Shaping a minibinder for segregation and condensation protein B

A tyrosine on a loop of the target meets both a helix and a strand of the starting binder, offering a ring to lean against and a hydroxyl for hydrogen bonding. The target is segregation and condensation protein B from Methanocaldococcaceae, and the binder is an 86-residue minibinder. Every structure and outcome here is computed, and none comes from a binding measurement.

Target sequence: MKIGITKMYEDIANLIGLKDYEIVNPYKEKCNCDFLIISKGYKEGVKKLNPNAEIFEVKSATFKDLIETLEELKKLGIGNKEKINNSIEFLKNKEKRIKKLAKNLNVKVNPKTDFVRKVVEDLNLEISDDGILIIPDYLFDGKERDDAIILKTHNYDLGLVERIEDRYLQMVNNLRGFYEGSYKGKCK

Starting binder: MSDEERVLRVRLVDGSSDEEDEWIEVDDIDEVVELVHDFFGIPGASARVLVDRDNKRIVFRFHNVPDENGKPVVRDVVVFYEEPLR

Backbone model:
Amino acid sequence: MKIGITKMYEDIANLIGLKDYEIVNPYKEKCNCDFLIISKGYKEGVKKLNPNAEIFEVKSATFKDLIETLEELKKLGIGNKEKINNSIEFLKNKEKRIKKLAKNLNVKVNPKTDFVRKVVEDLNLEISDDGILIIPDYLFDGKERDDAIILKTHNYDLGLVERIEDRYLQMVNNLRGFYEGSYKGKCK
Amino acid sequence: MSDEERVLRVRLVDGSSDEEDEWIEVDDIDEVVELVHDFFGIPGASARVLVDRDNKRIVFRFHNVPDENGKPVVRDVVVFYEEPLR
Repeated sequence: MKIGITKMYEDIANLIGLKDYEIVNPYKEKCNCDFLIISKGYKEGVKKLNPNAEIFEVKSATFKDLIETLEELKKLGIGNKEKINNSIEFLKNKEKRIKKLAKNLNVKVNPKTDFVRKVVEDLNLEISDDGILIIPDYLFDGKERDDAIILKTHNYDLGLVERIEDRYLQMVNNLRGFYEGSYKGKCK
Repeated sequence: MSDEERVLRVRLVDGSSDEEDEWIEVDDIDEVVELVHDFFGIPGASARVLVDRDNKRIVFRFHNVPDENGKPVVRDVVVFYEEPLR
């Protein structure tokens, strides 16, 4: 079985212990692969160019998404089962540690997108229309606000797992800073 | 919003393209951002993103993209959409 992975998701090969794979761009060309691991959203276009390939779309907005992705790859027999299990435990432990950091934040939040909402929900934060607005950086209109947190949702300087962790940590750290500012009076 | 599922329909435009407009369905704008980076093979480049609601498009401006000679250039990628953007 020839497995192709897009550059965005090369780290999945390491997480599943896959040693025999090719970095490909199946969005623009035919790849000589039987199985393709790609970004969600363009499966039909990839299938046009690669009609004989099985196509797997990655979910990786949250730790839960990535764990589900790894579980599904294990179910399909892609990668090493023991390595996949160890990677899943590794991800669960990271998620658990970050959830502990958020445990005592008694703040209401208002996530702007479903992507951000998924992180908020995974952290067990209270969602309210009058909560602290959480805006992805690419939707920010440049106006300074005391009631909003700007989140860099796609930090591609980081690897896949670190990018997910960064979303959670930005959330927790900015909310803690905001809460401490409110506790001391005004935000600084 | 929460009382109805919305699916954004977007169209990727590649300047080298020959044109079959292929509309795709996505869940939200964050999904489009990820797909655009992967689709155009610019995995380490950050883009500035501009949402141009008047023209129903999202413009991704990539800086420091190497050209055929290795010289850094600016490259714009345009995504058109049909439904209200969240």

Each trial makes one or more swaps in the working design, meaning the best binder so far, and is judged against it.

What happens with p.Asp38Ser? On the binder's second helix, Asp38 hydrogen bonds to target Thr6, Tyr27, Ser39 and the backbone of Met8, and nestles against them all. Predicted binding is much weaker, and the swap is dropped. The variant cannot be placed reliably on the target. Serine probably lacks the reach and charge to replace a carboxylate in this polar cluster.

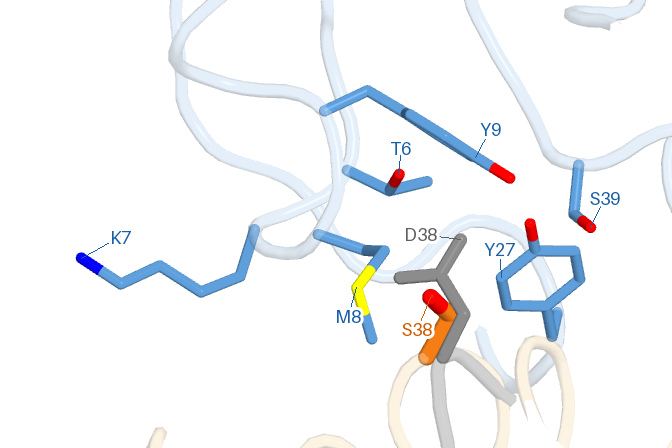
Binder swap p.Asp38Ser, with the old side chain in gray, the new in orange, and target residues including Thr6, Met8, Tyr27 and Ser39 in blue. Each close-up shows one of several predicted models, with close polar atoms joined by dashes; a bond that most other predictions lack is treated as absent in the text.

How does p.Ile29Leu+p.Glu34Asp fare? On the same helix, Ile29 rests against target Tyr138 and Leu139, while binder Glu34 hydrogen bonds to target Tyr9 and Ser60. Predicted binding is about the same, so the working design stays. Leu29 keeps only Tyr138, and the shorter Asp34 now touches target Met8 and hydrogen bonds to target Tyr156. Binder Arg86 loses its salt bridge to target Asp114. Gains and losses may roughly cancel.

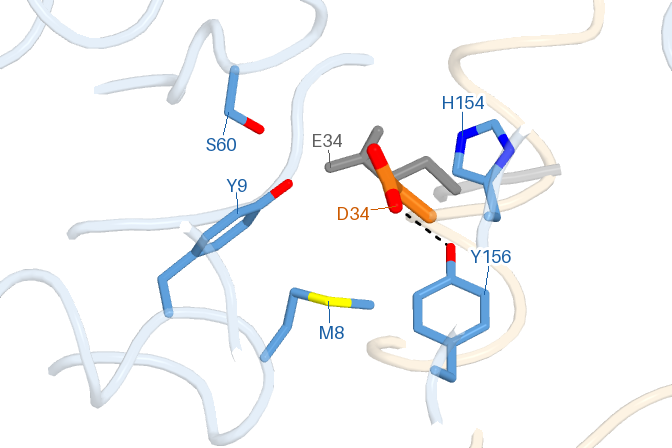
Binder swap p.Glu34Asp with target Met8, Tyr9, Ser60 and Tyr156.

What does p.Asp30His+p.His37Tyr do? In the binder helix, Asp30 hydrogen bonds to target Thr113, Tyr138, Thr153 and His154 and touches Phe115, while binder His37 lies against target Tyr156. Predicted binding is stronger, and both swaps enter the working design. His30 sits against target Ala61 and Phe115, and Tyr37 reaches target Met8 as well as Tyr156. Ring packing may be worth more here than the lost hydrogen bonds, though this trial cannot divide the credit.

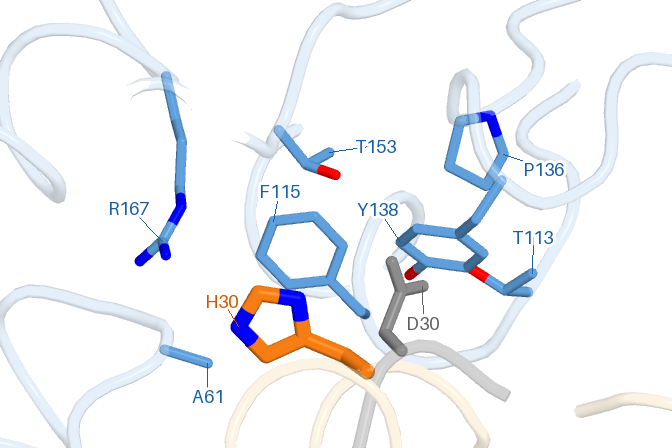
Binder swap p.Asp30His among target Ala61, Thr113, Phe115, Tyr138 and Thr153.

What follows from p.Glu22Tyr? Glu22, on the binder's second strand, only grazes target Tyr42 and Lys48. The result is stronger predicted binding, and the swap is kept. Tyr22 settles against Tyr42, and binder Glu25 gains a backbone-to-backbone hydrogen bond with target Gly41. The aromatic contact plausibly helps seat the strand along this target loop.

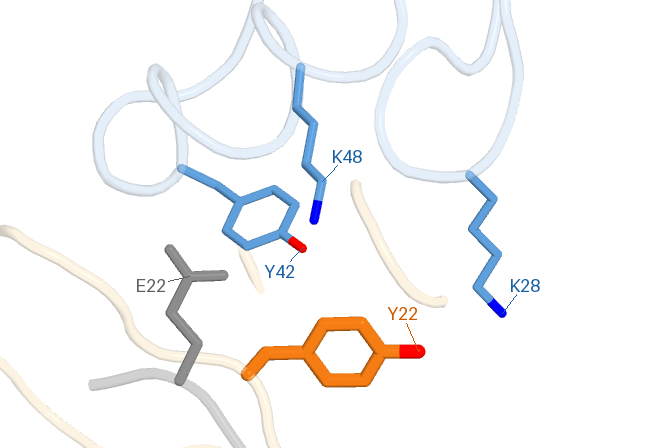
Binder swap p.Glu22Tyr beside target Lys28, Tyr42 and Lys48.

How does the design respond to p.Asp27Glu+p.Phe39Tyr? Asp27, in a binder loop, forms a salt bridge with target Lys40, and Phe39, on the binder helix, contacts target Tyr27, Lys28 and Tyr42. Binding is predicted to be weaker, so neither swap stays. Glu27 pairs with target Lys59 instead, while Tyr39 loses Tyr42 and makes a hydrogen bond from its backbone to target Asn25. Either the redirected salt bridge or the reduced aromatic packing could be responsible.

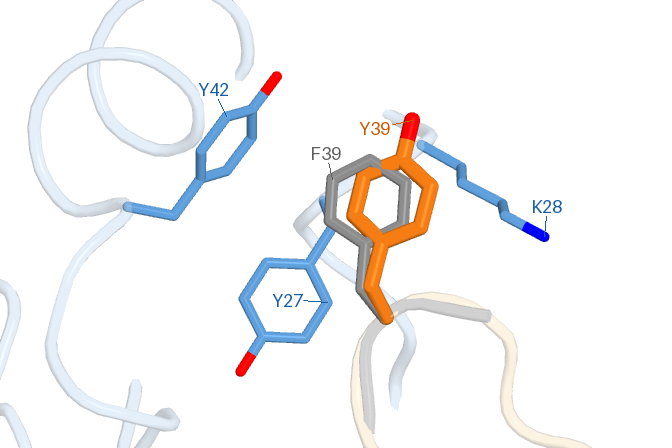
Binder swap p.Phe39Tyr with target Tyr27, Lys28 and Tyr42.

What comes of p.Ile24Val+p.Phe40Val? Ile24, on the binder's second strand, touches target Gly41 and Tyr42, and Phe40, on its helix, just brushes target Lys28. Predicted binding becomes stronger, and both swaps are carried forward. Val24 retains only Gly41, Val40 has no lasting contact with the target, and binder Leu35 loses target Tyr42. These contacts do not explain the gain, and neither swap can be credited alone.

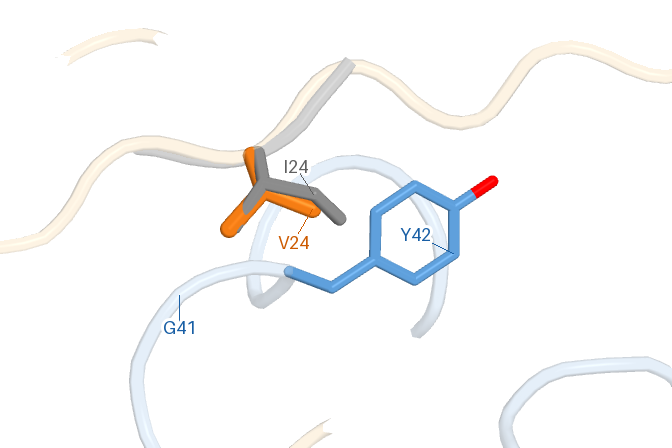
Binder swap p.Ile24Val next to target Gly41 and Tyr42.

What is the effect of p.Ile29Phe+p.Ala47Gly? Binder Ile29 leans on target Tyr138, while Ala47, in a binder loop, has no regular target partner. The pair gives weaker predicted binding and is set aside. Phe29 still meets Tyr138. Binder Asp28 gains a salt bridge to target Lys118, but binder Glu31 loses one to target Lys40, and binder Arg53 loses its hydrogen bond to the backbone of target Leu139. The bulky ring may shift the helix, or glycine may loosen the loop.

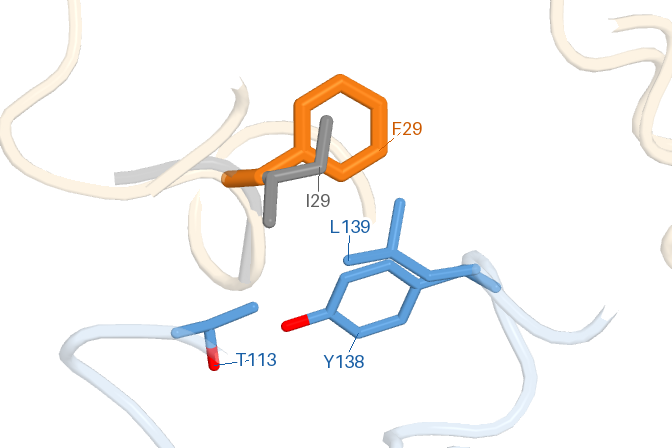
Binder swap p.Ile29Phe near target Thr113, Tyr138 and Leu139.

What if p.Tyr22Glu+p.His30Asp restores two starting residues? Binder Tyr22 now lies against target Lys28 and Tyr42, and binder His30 against target Ala61 and Phe115. Predicted binding is far weaker, and the working design keeps both rings. Glu22 forms a salt bridge with target Lys48, and Asp30 hydrogen bonds to target Thr113, Tyr138 and the backbone of Asp114 and Phe115. The backbone bond from binder Glu25 to target Gly41 disappears. The new polar contacts apparently do not make up for what the rings provide.

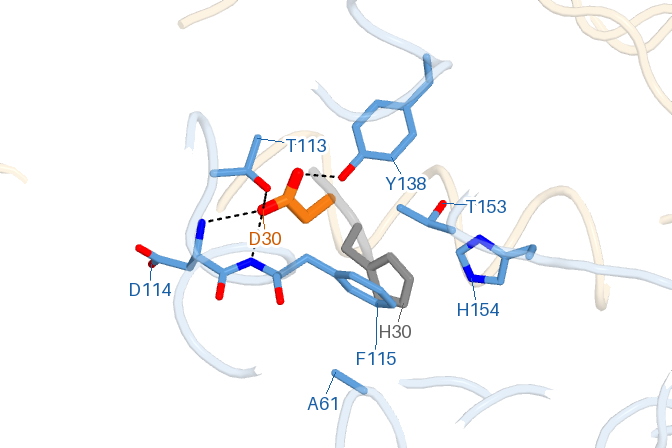
Binder swap p.His30Asp with target Ala61, Thr113, Asp114, Phe115 and Tyr138.

Where does p.Val24Met+p.Asp38Ser lead? Binder Val24 touches target Gly41, and binder Asp38 holds its hydrogen bonds to target Thr6, Met8, Tyr27 and Ser39. Much weaker binding is predicted, and both swaps are discarded. No dependable bound arrangement emerges. Since serine at position 38 has this effect alone in the starting design, it is the likely cause, and the effect of methionine remains unknown.

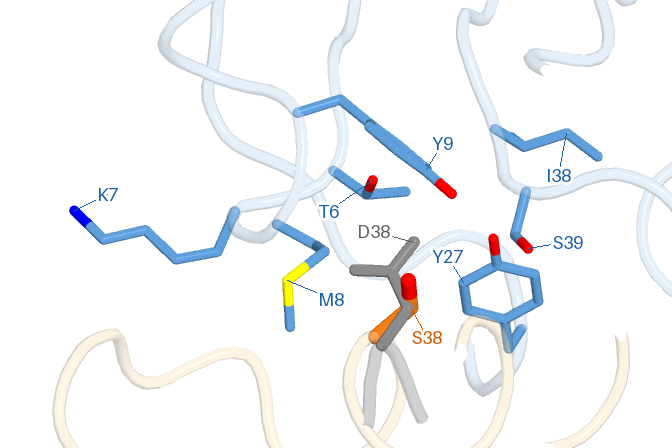
Binder swap p.Asp38Ser amid target Thr6, Met8, Tyr27, Ile38 and Ser39.

How does p.Asp14Glu play out? Asp14, on the binder's first strand, makes a salt bridge with target Lys28. Predicted binding comes out weaker, so aspartate stays. Glu14 keeps the bridge, but the backbone of binder Phe39 loses its hydrogen bond to target Asn25, and binder Arg86 leaves target Asp114. Fitting a longer side chain into the same charge pair may nudge other parts of the interface.

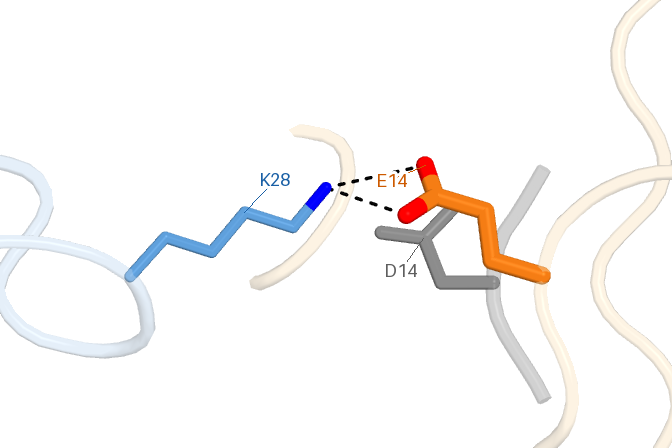
Binder swap p.Asp14Glu with target Lys28.

What does p.Val33Leu bring? Val33, in the binder helix, rests on target Tyr138. Predicted binding is much weaker, and valine is retained. Leu33 still touches Tyr138, but binder Val51, on the third strand, loses target Leu139 and Phe140. New contacts appear elsewhere, including a salt bridge from binder Asp27 to target Lys59. The larger side chain may act as a wedge, tilting that strand away from the target loop.

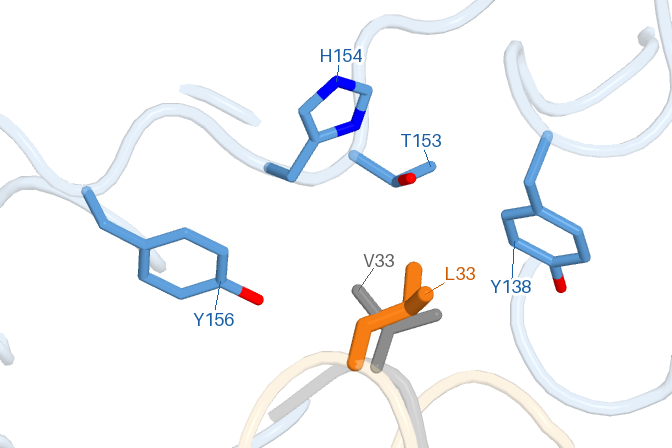
Binder swap p.Val33Leu beside target Tyr138, Thr153, His154 and Tyr156.

What does p.His30Asp do on its own? Binder His30 contacts target Ala61 and Phe115. The swap makes predicted binding far weaker and is not adopted. Asp30 hydrogen bonds to target Thr113 and Tyr138 and still touches Phe115, but loses Ala61. Binder Tyr37 and Val51 also lose target His154 and Phe140, respectively. This trial isolates the value of histidine. A likely reason is that stripping water from a carboxylate among aromatic rings, near the target's acidic Asp114, costs more than its hydrogen bonds repay.

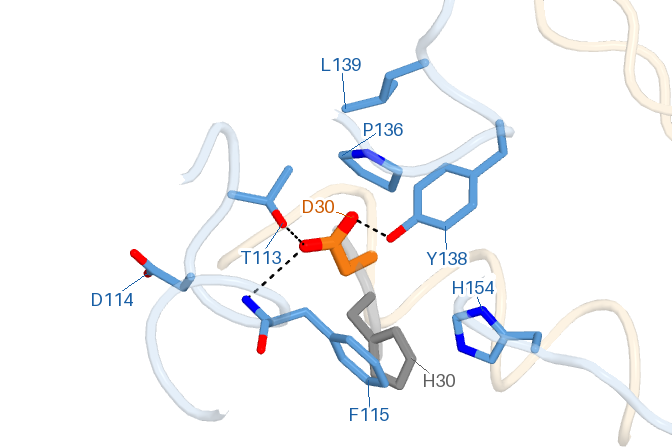
Binder swap p.His30Asp among target Thr113, Asp114, Phe115, Tyr138 and His154.

What results from p.Asp38Val+p.Val51His? Binder Asp38 bonds to target Thr6, Met8, Tyr27 and Ser39, while binder Val51 lies along target Leu139, Phe140 and Asp141. The prediction is for much weaker binding, and the working design stands. The variant's position on the target is too uncertain to read contacts from. Valine's side chain cannot hydrogen bond, which fits the earlier losses at position 38, although His51 may contribute too.

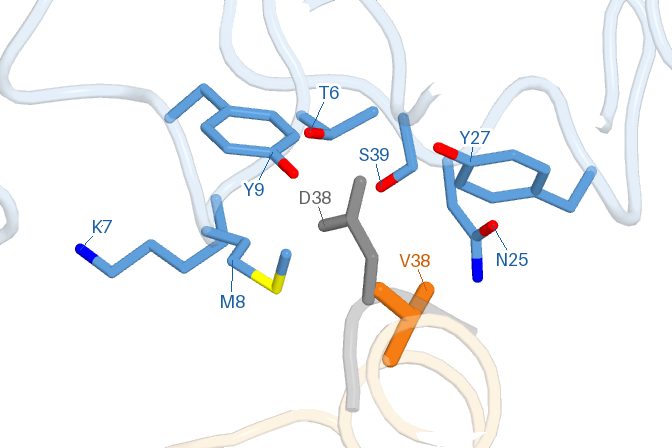
Binder swap p.Asp38Val with target Thr6, Met8, Asn25, Tyr27 and Ser39.

How does the interface take p.Leu35Phe? Leu35, on the binder helix, touches target Tyr27 and Ser39. Predicted binding is essentially unchanged, and leucine stays. Phe35 keeps Tyr27 and trades Ser39 for target Tyr42. This spot seems to accept either hydrophobic side chain.

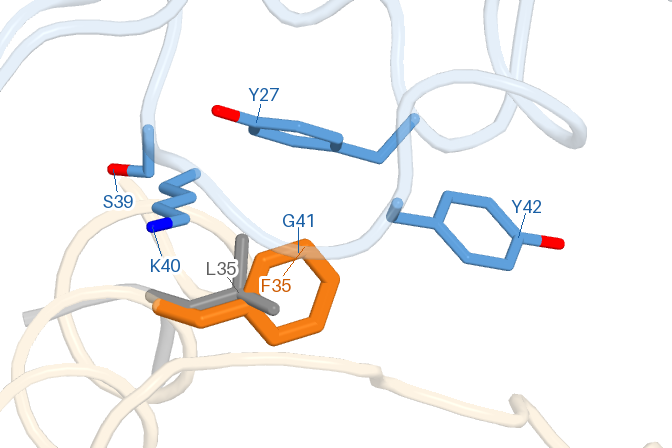
Binder swap p.Leu35Phe near target Tyr27, Ser39 and Tyr42.

What about p.Pro43Arg+p.Ala45Met? In the loop after the binder helix, Pro43 contacts target Lys7, and Ala45 skims target Tyr156. Predicted binding holds about level, so neither swap is taken up. Arg43 keeps Lys7 and forms salt bridges with target Glu10 and Asp11, but also approaches the positive charge of target Arg163. Met45 finds no consistent partner. Salt bridges exposed to water often add little, and repulsion may offset these.

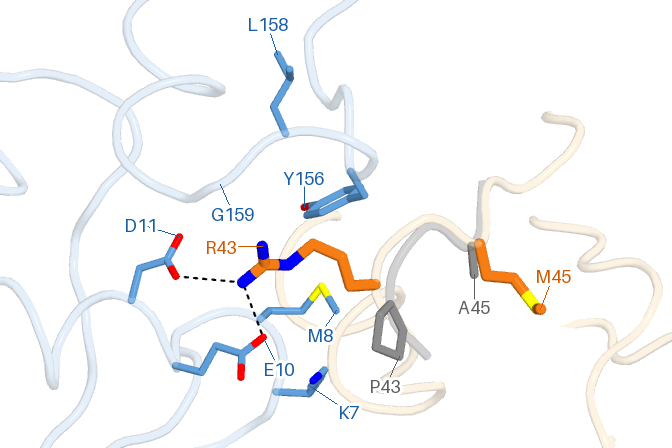
Binder swaps p.Pro43Arg+p.Ala45Met with target Lys7, Glu10, Asp11 and Tyr156.

What happens under p.Glu34Gln+p.Leu35Gln? Binder Glu34 touches target Met8, hydrogen bonds to Tyr9 and pairs with Arg167, while binder Leu35 rests against target Tyr27 and Ser39. Predicted binding turns much weaker, and both swaps are left behind. No trustworthy model of the complex results. Removing a charge and making a hydrophobic contact polar could each do harm, and their shares cannot be separated.

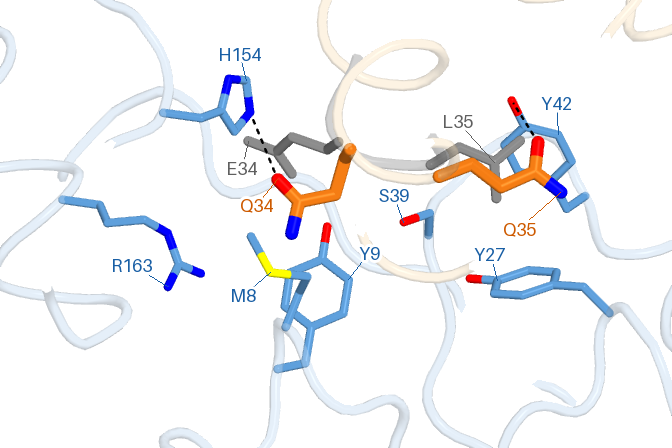
Binder swaps p.Glu34Gln+p.Leu35Gln with target Met8, Tyr9, Tyr27, Ser39 and Tyr42.

The best design overall carries p.Glu22Tyr+p.Ile24Val+p.Asp30His+p.His37Tyr+p.Phe40Val. Its predicted binding is much stronger than that of the starting binder, and its interface is modelled with confidence.

Final binder: MSDEERVLRVRLVDGSSDEEDYWVEVDDIHEVVELVYDFVGIPGASARVLVDRDNKRIVFRFHNVPDENGKPVVRDVVVFYEEPLR

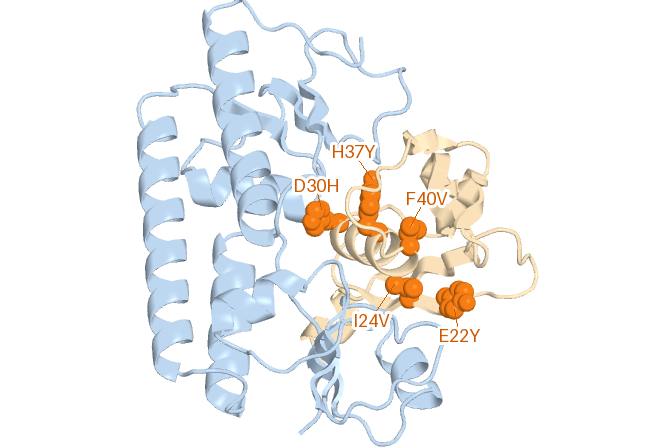
The whole final complex, with the target in pale blue, the binder in pale orange and the side chains that differ from the start as orange spheres.

The predictions favor a binder whose second helix carries the interface, with Asp38 meeting the polar groups of target Thr6, Met8, Tyr27 and Ser39, and binder His30 against target Ala61 and Phe115. On the same helix they prefer a compact Val33 beside target Tyr138 and accept leucine or phenylalanine at position 35. An acidic residue at binder position 34, along with Tyr37 and Phe39, is reasonable to keep, though the evidence comes only from paired swaps.

On the binder's strands, the predictions favor an aromatic Tyr22 against target Tyr42 and a short acidic Asp14 opposite target Lys28. Binder Val24 is supported only together with Val40 on the helix. The binder swaps to avoid are those that remove the carboxylate at 38, put aspartate at 30, enlarge 33 to leucine, lengthen 14 to glutamate, or place glutamine at both 34 and 35. In these models, extra hydrogen bonds or salt bridges are no assurance of stronger binding, and a side chain's size and charge need to suit its particular patch of the target.